Side-chain changes in a nanobody modelled against TagF

The target is TagF, a protein associated with the type VI secretion system of Gammaproteobacteria; the sequence used may represent one domain of it. The site combines helix, strand and loop, with hydrophobic side chains lying among acidic and small polar ones. The binder is a 126-residue nanobody (VHH). All structures and binding effects described here come from computation, not from experiment.

Target sequence: MNAELQTGLYGKLPAYGDFIFRNLNTSFITPWDEWLQHFISGSQEQMGDDWLDIYLTSPIWRFVLSPGVIDNNMWAGLMMPSVDRVGRYFPISIVKPVNSSITPVKFMLDHAHWFDAIETHCLSALDGSIDADILIAEVNNLELPVSENYQPTFNLGEMGPMLFGLNSTEDQMNVALPYILNAALTSSLSSFSLWQTSGSQLISPMLFTCQGLPPISGIASMLDGQWQQRDWKIPYNIQQGNL

Starting nanobody sequence: QVQLQESGGGLVQAGGSLRLSCAASERTVNPYLVGWFRQGPGKEREFAAAIIRLSDRTYYADSVKGRFTISRDNDKNTVYLQMNSLKPDDTAVYYCAATVYLGGLKISSPSSYSYWGQGTQVTVSS

Predicted structure:
Amino acid sequence: MNAELQTGLYGKLPAYGDFIFRNLNTSFITPWDEWLQHFISGSQEQMGDDWLDIYLTSPIWRFVLSPGVIDNNMWAGLMMPSVDRVGRYFPISIVKPVNSSITPVKFMLDHAHWFDAIETHCLSALDGSIDADILIAEVNNLELPVSENYQPTFNLGEMGPMLFGLNSTEDQMNVALPYILNAALTSSLSSFSLWQTSGSQLISPMLFTCQGLPPISGIASMLDGQWQQRDWKIPYNIQQGNL
Amino acid sequence: QVQLQESGGGLVQAGGSLRLSCAASERTVNPYLVGWFRQGPGKEREFAAAIIRLSDRTYYADSVKGRFTISRDNDKNTVYLQMNSLKPDDTAVYYCAATVYLGGLKISSPSSYSYWGQGTQVTVSS
Repeated sequence: MNAELQTGLYGKLPAYGDFIFRNLNTSFITPWDEWLQHFISGSQEQMGDDWLDIYLTSPIWRFVLSPGVIDNNMWAGLMMPSVDRVGRYFPISIVKPVNSSITPVKFMLDHAHWFDAIETHCLSALDGSIDADILIAEVNNLELPVSENYQPTFNLGEMGPMLFGLNSTEDQMNVALPYILNAALTSSLSSFSLWQTSGSQLISPMLFTCQGLPPISGIASMLDGQWQQRDWKIPYNIQQGNL
Repeated sequence: QVQLQESGGGLVQAGGSLRLSCAASERTVNPYLVGWFRQGPGKEREFAAAIIRLSDRTYYADSVKGRFTISRDNDKNTVYLQMNSLKPDDTAVYYCAATVYLGGLKISSPSSYSYWGQGTQVTVSS
């Protein structure tokens, strides 16, 4: 019935001697692998002798990719540091295509439990408790009830004044906020991605957004947290005591 | 499935030294991060030291820097904690901990470690 929207995986796992993939076609794998190759080779070039230590402690990144980043689907998933059986380093990614009518910002907001679950299963594959076929079966067995409070119109992505209807006397601003953000991101960035981590040795918990996939010139900051040196903008700092 | 076994604990006088060892009990599991945590009487478990297998980068809590040295052997099966200049405040159960993969891990956080040993008692008398 919904086999077309299965969760897949791509990358390296320690139990396997080469790249592995499940449930993904070349239309996803080719651009994703190209970006990941720059993730690895670009960070190695920029960090030199420090790269391995930084990579091995680097974050698990959760993401949503709006339609147009890879293909016409929205994509959601995570990536984490990995290695194959012969010691070659490359991330493992767990990714799911989501119907393009689903709002990327709302999906990320609503489904922390789904991201938690796929992370847990992926770590079990990394520690050798389960193989790739069990991993993919477990993640495809997860519930993911999606719902939308609004549906897109042909005006999504247009510049100019926008309005968002409310349908009750209750405070509905929180219902509209993910859609307000999504419309703003679509109009300013066209195709965008949102990225989130609970942190690592070098990187505090955070999220960021960018056009398309993270830019090659700034990608190493996703490992070492040197954001400003690589032209990432920090429009707000956390105010002590208010979080 | 994976079991970590600590050894080398015991009673020692202040100023003395001990060397703790941590080994996996059987398997070819090859942890990327091995750490030592300790829990003193009436205290919470706290980080002491850690080593990353592939880079040999080491990390220490401020309370033990300069006195403790973490290392591993050439076979990479055993991690050691050399404890010098021991103080009565170092009295604790010392736990070895490990994880086989690094992703989103914080070196000094117990939640970053997947496997734990049973602990070995270190007692430093004045």

Residues are numbered sequentially along each chain, without an antibody numbering scheme. In the starting model, the binder's CDR2 faces a target helix: Leu54 rests against target Leu56 and the strand residue Tyr89, while Ser55 and Arg57 engage target Asp53. In CDR3, Val100 and Tyr101 lie against target Asp127, Leu102 meets target Leu56, and residues 104 to 107 run along the target loops containing Ser58 and Gln201. Tyr32 of CDR1 contacts target Val83. Each variant is made from, and compared with, the baseline, meaning the best design up to that point.

Variant 1. Carrying I52T+S55H, the complex is predicted to be far less stable than the baseline. Both positions are in CDR2, where Ile52 only grazes target Asp53, Leu56 and Thr57, and Ser55 donates a hydrogen bond to Asp53. The variant cannot be placed reliably on the target, so its contacts are unknown. Histidine may be too bulky to reproduce the serine's bond, or threonine may support the loop less well than isoleucine. Both changes are discarded.

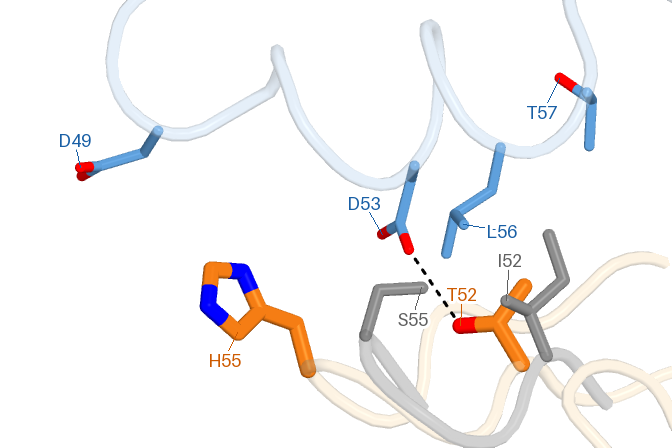
The I52T+S55H changes near target Asp53, Leu56 and Thr57, with old side chains in gray, new ones in orange and target residues in blue. Here and below, any dashes link polar atoms that lie close in one sampled model; only those that persist from model to model count as bonds in the text.

Variant 2. Binding is evaluated for R57F+L102P, which hurts it in the prediction. In the baseline, CDR2 Arg57 forms a salt bridge with target Asp53, and CDR3 Leu102 lies against target Leu56. No dependable binding geometry emerges for the variant. Phenylalanine offers a carboxylate no strong hydrogen bond, and proline shortens a hydrophobic side chain while constraining the backbone. Either could be responsible, and neither is kept.

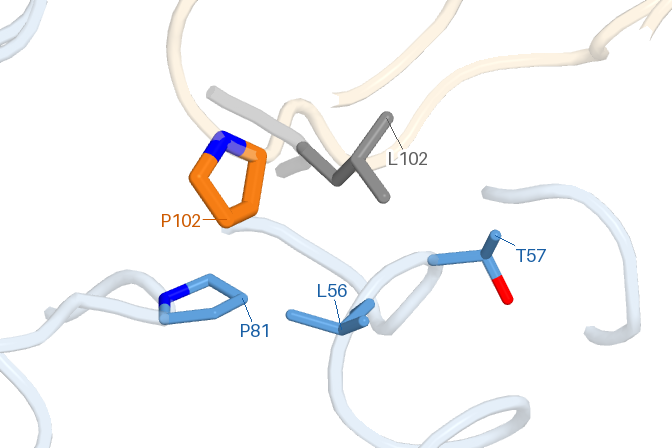
L102P near target Leu56, Thr57 and Pro81, with the variant superimposed on the earlier design's pose.

Variant 3. The predicted effect of R57S on binding is favorable. The binder gives up its salt bridge and packing with target Asp53, and Ser57 hydrogen-bonds to the same carboxylate instead. Asp53 now has two serine partners, binder Ser55 and Ser57. A short hydroxyl side chain plausibly fits here at less cost than a long, flexible arginine, which shows that a salt bridge need not be the best way to meet an acidic residue. R57S enters the baseline.

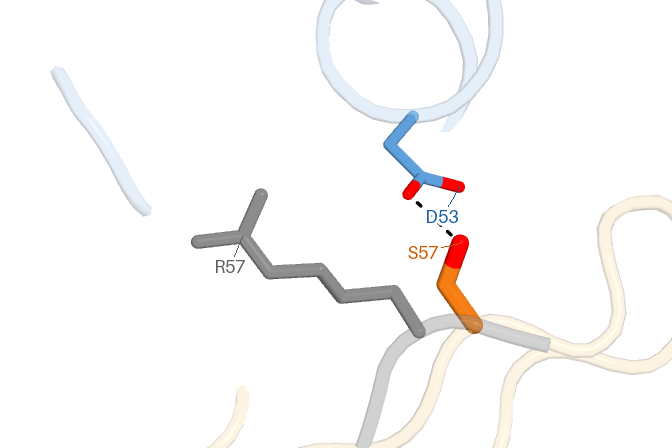
R57S beside target Asp53.

Variant 4. On this prediction, S55G+K106R would make binding weaker. In the current baseline, binder Ser55 both bonds to target Asp53 and rests on target Leu52, whereas Gly55 keeps no steady contact. Binder Ser57 gains some packing against Asp53. In CDR3, Arg106 does what Lys106 did, hydrogen-bonding to the backbone of target Ser198 and lying along Gly199 and Ser200. The lost serine is therefore the likelier cause, although the pair does not isolate it. The baseline is unchanged.

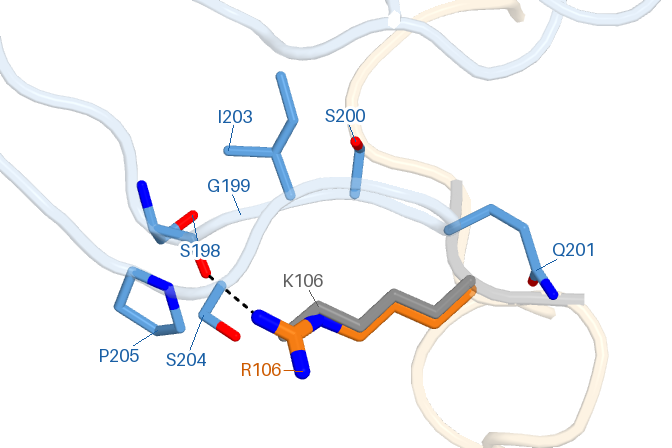
K106R beside the target loop from Ser198 to Gln201.

Variant 5. With I52N+L54W+G104S, the modelled complex appears much less stable than the baseline, and no credible arrangement of the two proteins is found. Asparagine makes the lightly contacting binder position 52 polar. Tryptophan greatly enlarges the side chain at 54, where leucine sits against target Leu56 and Tyr89. Serine adds a side chain where CDR3 Gly104 makes a main-chain hydrogen bond with target Ser58. Crowding at either of the last two positions is conceivable, but the effects cannot be separated. All three are dropped.

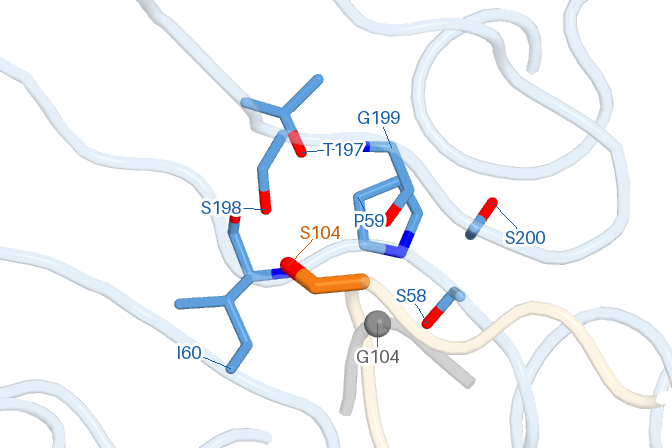
G104S near target Ser58, Pro59 and Ile60, with the variant overlaid on the earlier design's pose.

Variant 6. Evaluated alone, Y59G severely hurts predicted binding and leaves the nanobody without a well-defined position on the target. Tyr59, in CDR2, only brushes target Asp53, so its contacts do not explain a loss of this size. The ring may help to hold the binder's own loops in shape, or glycine may make the backbone too flexible. Tyr59 is retained.

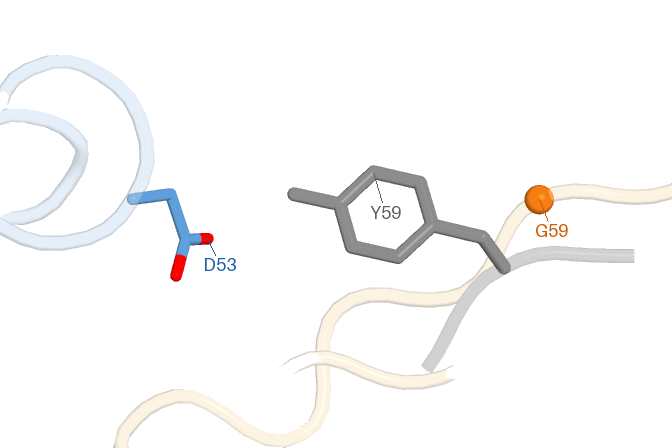
Y59G near target Asp53.

Variant 7. The computed effect of V29S+K106R on binding is essentially neutral. Val29, in CDR1, has no persistent target contact, and Ser29 adds a hydrogen bond to the backbone of target Asp127. Binder Arg106 again reproduces the lysine's contacts with target Ser198, Gly199 and Ser200. The new bond brings no evident gain, perhaps because it only replaces bonds to water. The variant is not adopted.

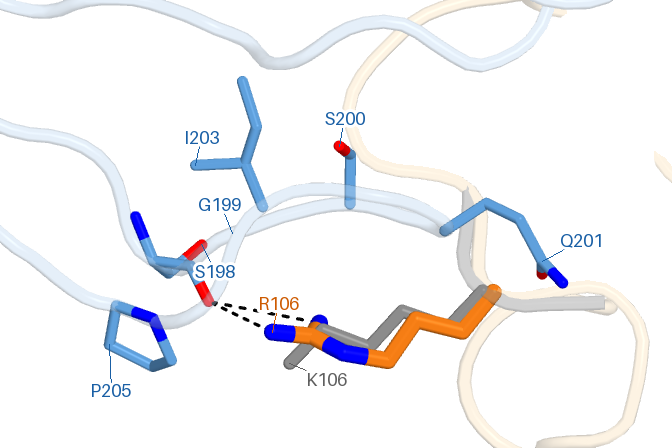
K106R with target Ser198, Gly199, Ser200 and Gln201.

Variant 8. According to the prediction, L54V+K106R would leave binding about the same. The shorter binder Val54 gives up target Leu56 and Tyr89 and settles against target Leu52, which binder Ser55 ceases to contact. Binder Ile52 gains packing on target Asp53, and Arg106 keeps the usual contacts of its position. CDR2 seems to exchange one set of hydrophobic contacts for another of similar worth. The baseline stands.

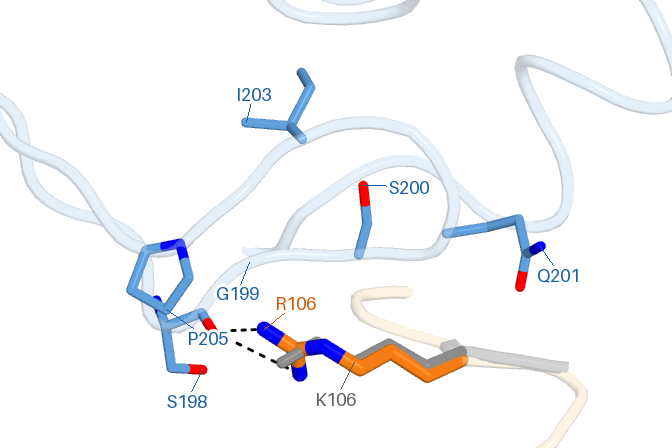
K106R alongside target residues Ser198 to Gln201.

Variant 9. Carrying G104H, the complex is computed to be far less stable than the baseline, and its geometry cannot be assigned with confidence. Binder Gly104 brings its main chain close enough to bond with that of target Ser58. An imidazole ring probably has no room there, or the loop may need a backbone conformation that glycine adopts most easily. This single change is enough to produce the loss, and Gly104 stays.

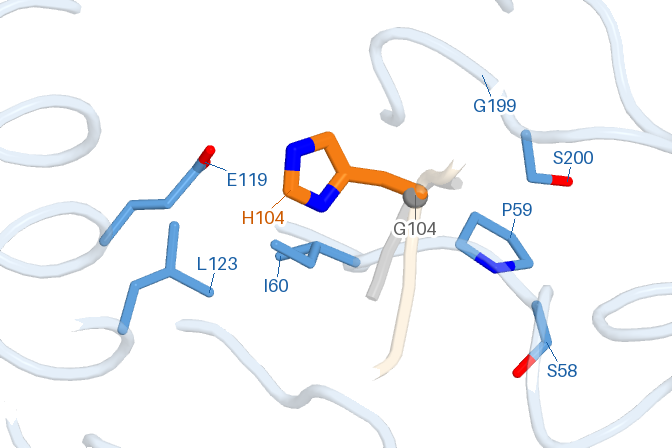
G104H near target Ser58, Pro59, Ile60 and Gly199.

Variant 10. Binding is evaluated for S57R+S108G, and the model indicates that the pair hurts it. Binder Arg57 restores the salt bridge and packing with target Asp53 in place of the serine's hydrogen bond. In CDR3, Gly108 loses the marginal contact that Ser108 had with target Gln201. The result agrees with the preference for serine at 57 seen in variant 3, although S108G may also contribute. Neither change is carried forward.

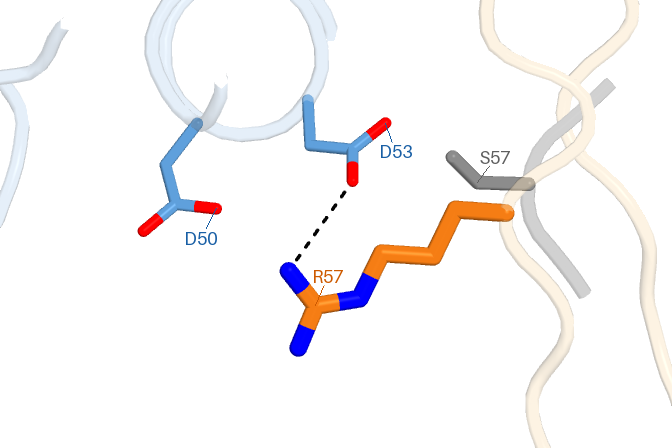
S57R near target Asp50 and Asp53.

Variant 11. The effect of L102M on modelled binding is about neutral. Binder Met102 covers the same target residues as Leu102 does in the current baseline: Leu56, Pro81 and Ser82. Nearby, binder Gly103 and Gly104 gain main-chain hydrogen bonds with target Leu56 and Thr57, respectively, while binder Lys106 loses its bond to target Ser198. Methionine evidently suits this largely hydrophobic patch, but the gains and the loss may cancel. The baseline keeps leucine.

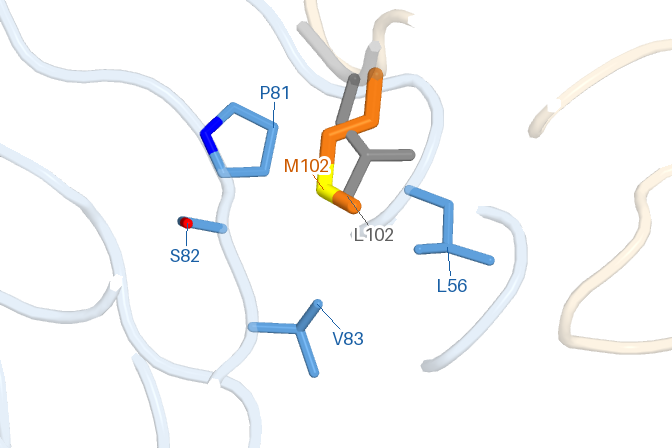
L102M with target Leu56, Pro81, Ser82 and Val83.

Variant 12. On this prediction, G103D would make binding much weaker, and the model does not settle on a bound arrangement. Gly103 of CDR3 lies in light contact with target Leu56, Ser58, Ile60 and Pro81. Aspartate would put both bulk and a charge into this close, mostly nonpolar space, which probably accounts for the loss. Light contact by a glycine does not necessarily mean that there is room for more. The change is rejected.

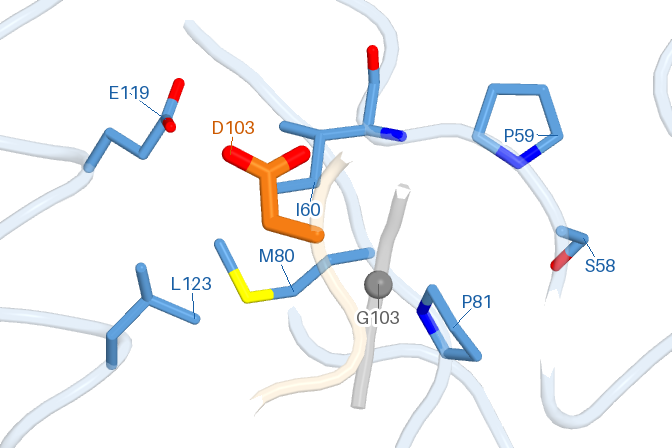
G103D near target Ser58, Ile60 and Pro81, with the variant superimposed on the earlier design's pose.

Variant 13. With Y59I+G103H+G104S, the predicted complex appears far less stable than the baseline and again lacks a trustworthy geometry. The changes remove the binder's aromatic ring near target Asp53 and put side chains on both CDR3 glycines beside target Ser58. Each position has already proved sensitive to a different single substitution, so the outcome is consistent with variants 6, 9 and 12 without identifying a cause. None is kept.

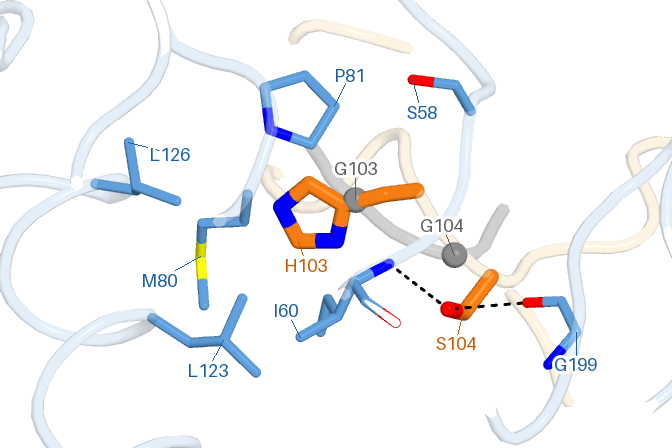
G103H+G104S near target Ser58, Ile60, Pro81 and Leu123.

Variant 14. Evaluated together, L54V+L102M+K106R help predicted binding. Binder Val54 again moves from target Leu56 and Tyr89 to Leu52, with binder Ile52 gaining contact with Asp53 and Ser55 losing Leu52. Met102 now reaches target Tyr55, Val83 and Tyr89 as well as Leu56, Pro81 and Ser82. Binder Gly103 bonds to the main chain of target Leu56, and Arg106 holds the bond to target Ser198 that lysine lost in variant 11. These changes were neutral when divided between variants 8 and 11, so the gain appears to belong to the combination. One reading is that the smaller valine vacates space near Tyr89 that the flexible methionine then fills. All three join the baseline.

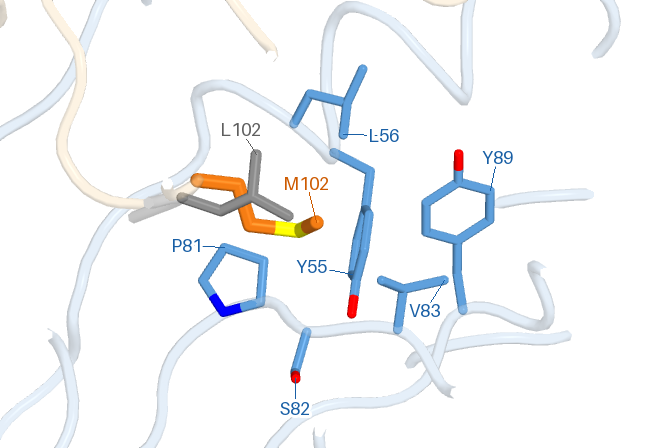
L102M among target Tyr55, Leu56, Pro81, Ser82, Val83 and Tyr89.

Variant 15. The computed effect of V100T+Y101L on binding is favorable. In CDR3, Val100 lies against target Asp127, whereas Thr100 only skims it. Leu101 keeps the contacts that Tyr101 has in the baseline, with target Leu123 and Leu126, and adds Asp127. Binder Gly104 also gains a main-chain bond with target Thr57. Leucine may fit the two helix leucines more closely than tyrosine, and threonine may be the better neighbor for an acid, but the two contributions are not separated. Both changes are kept.

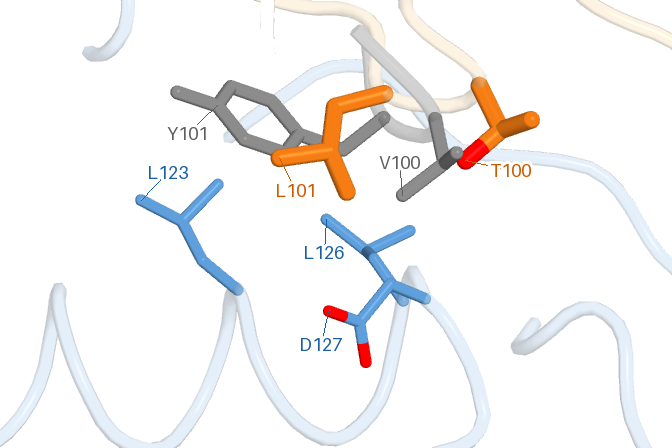
V100T+Y101L beside target Leu123, Leu126 and Asp127.

The best design is variant 15, which carries L54V+R57S+V100T+Y101L+L102M+K106R. It is predicted to bind far better than the starting nanobody, although confidence in its modelled interface is only moderate.

Final nanobody sequence: QVQLQESGGGLVQAGGSLRLSCAASERTVNPYLVGWFRQGPGKEREFAAAIIRVSDSTYYADSVKGRFTISRDNDKNTVYLQMNSLKPDDTAVYYCAATTLMGGLRISSPSSYSYWGQGTQVTVSS

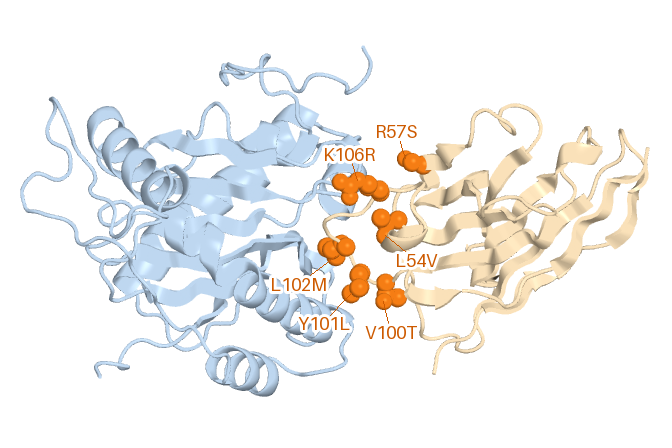
The whole final complex, with the target in pale blue, the binder in pale orange and the side chains that differ from the start as orange spheres.

Against TagF, the predictions favor a CDR3 that lies close to the target and bonds through its main chain. Binder Gly103, Gly104 and Leu105 pair with the backbone from target Leu56 to Ser58, and Leu105 and Ile107 bond to target Gln201. Aliphatic side chains flank the glycines: leucine at 101, alongside Thr100, against target Leu123 and Leu126, and methionine at 102 against target Leu56, Pro81, Ser82 and Val83. A long basic side chain at 106 follows the target loop from Ser198 to Ser200. In CDR2, the models favor small hydroxyl donors at 55 and 57 for target Asp53, with a compact hydrophobic residue at 54 for target Leu52. Val54, Met102 and Arg106 are favored as a set.

The predictions argue against adding side chains at binder positions 103 and 104, stripping away Tyr59, or using arginine in place of Ser57. Polar residues at 52, loss of Ser55, tryptophan at 54, phenylalanine at 57, proline at 102 and glycine at 108 also warrant caution, though they appear only in unfavorable combinations and their individual effects are unresolved.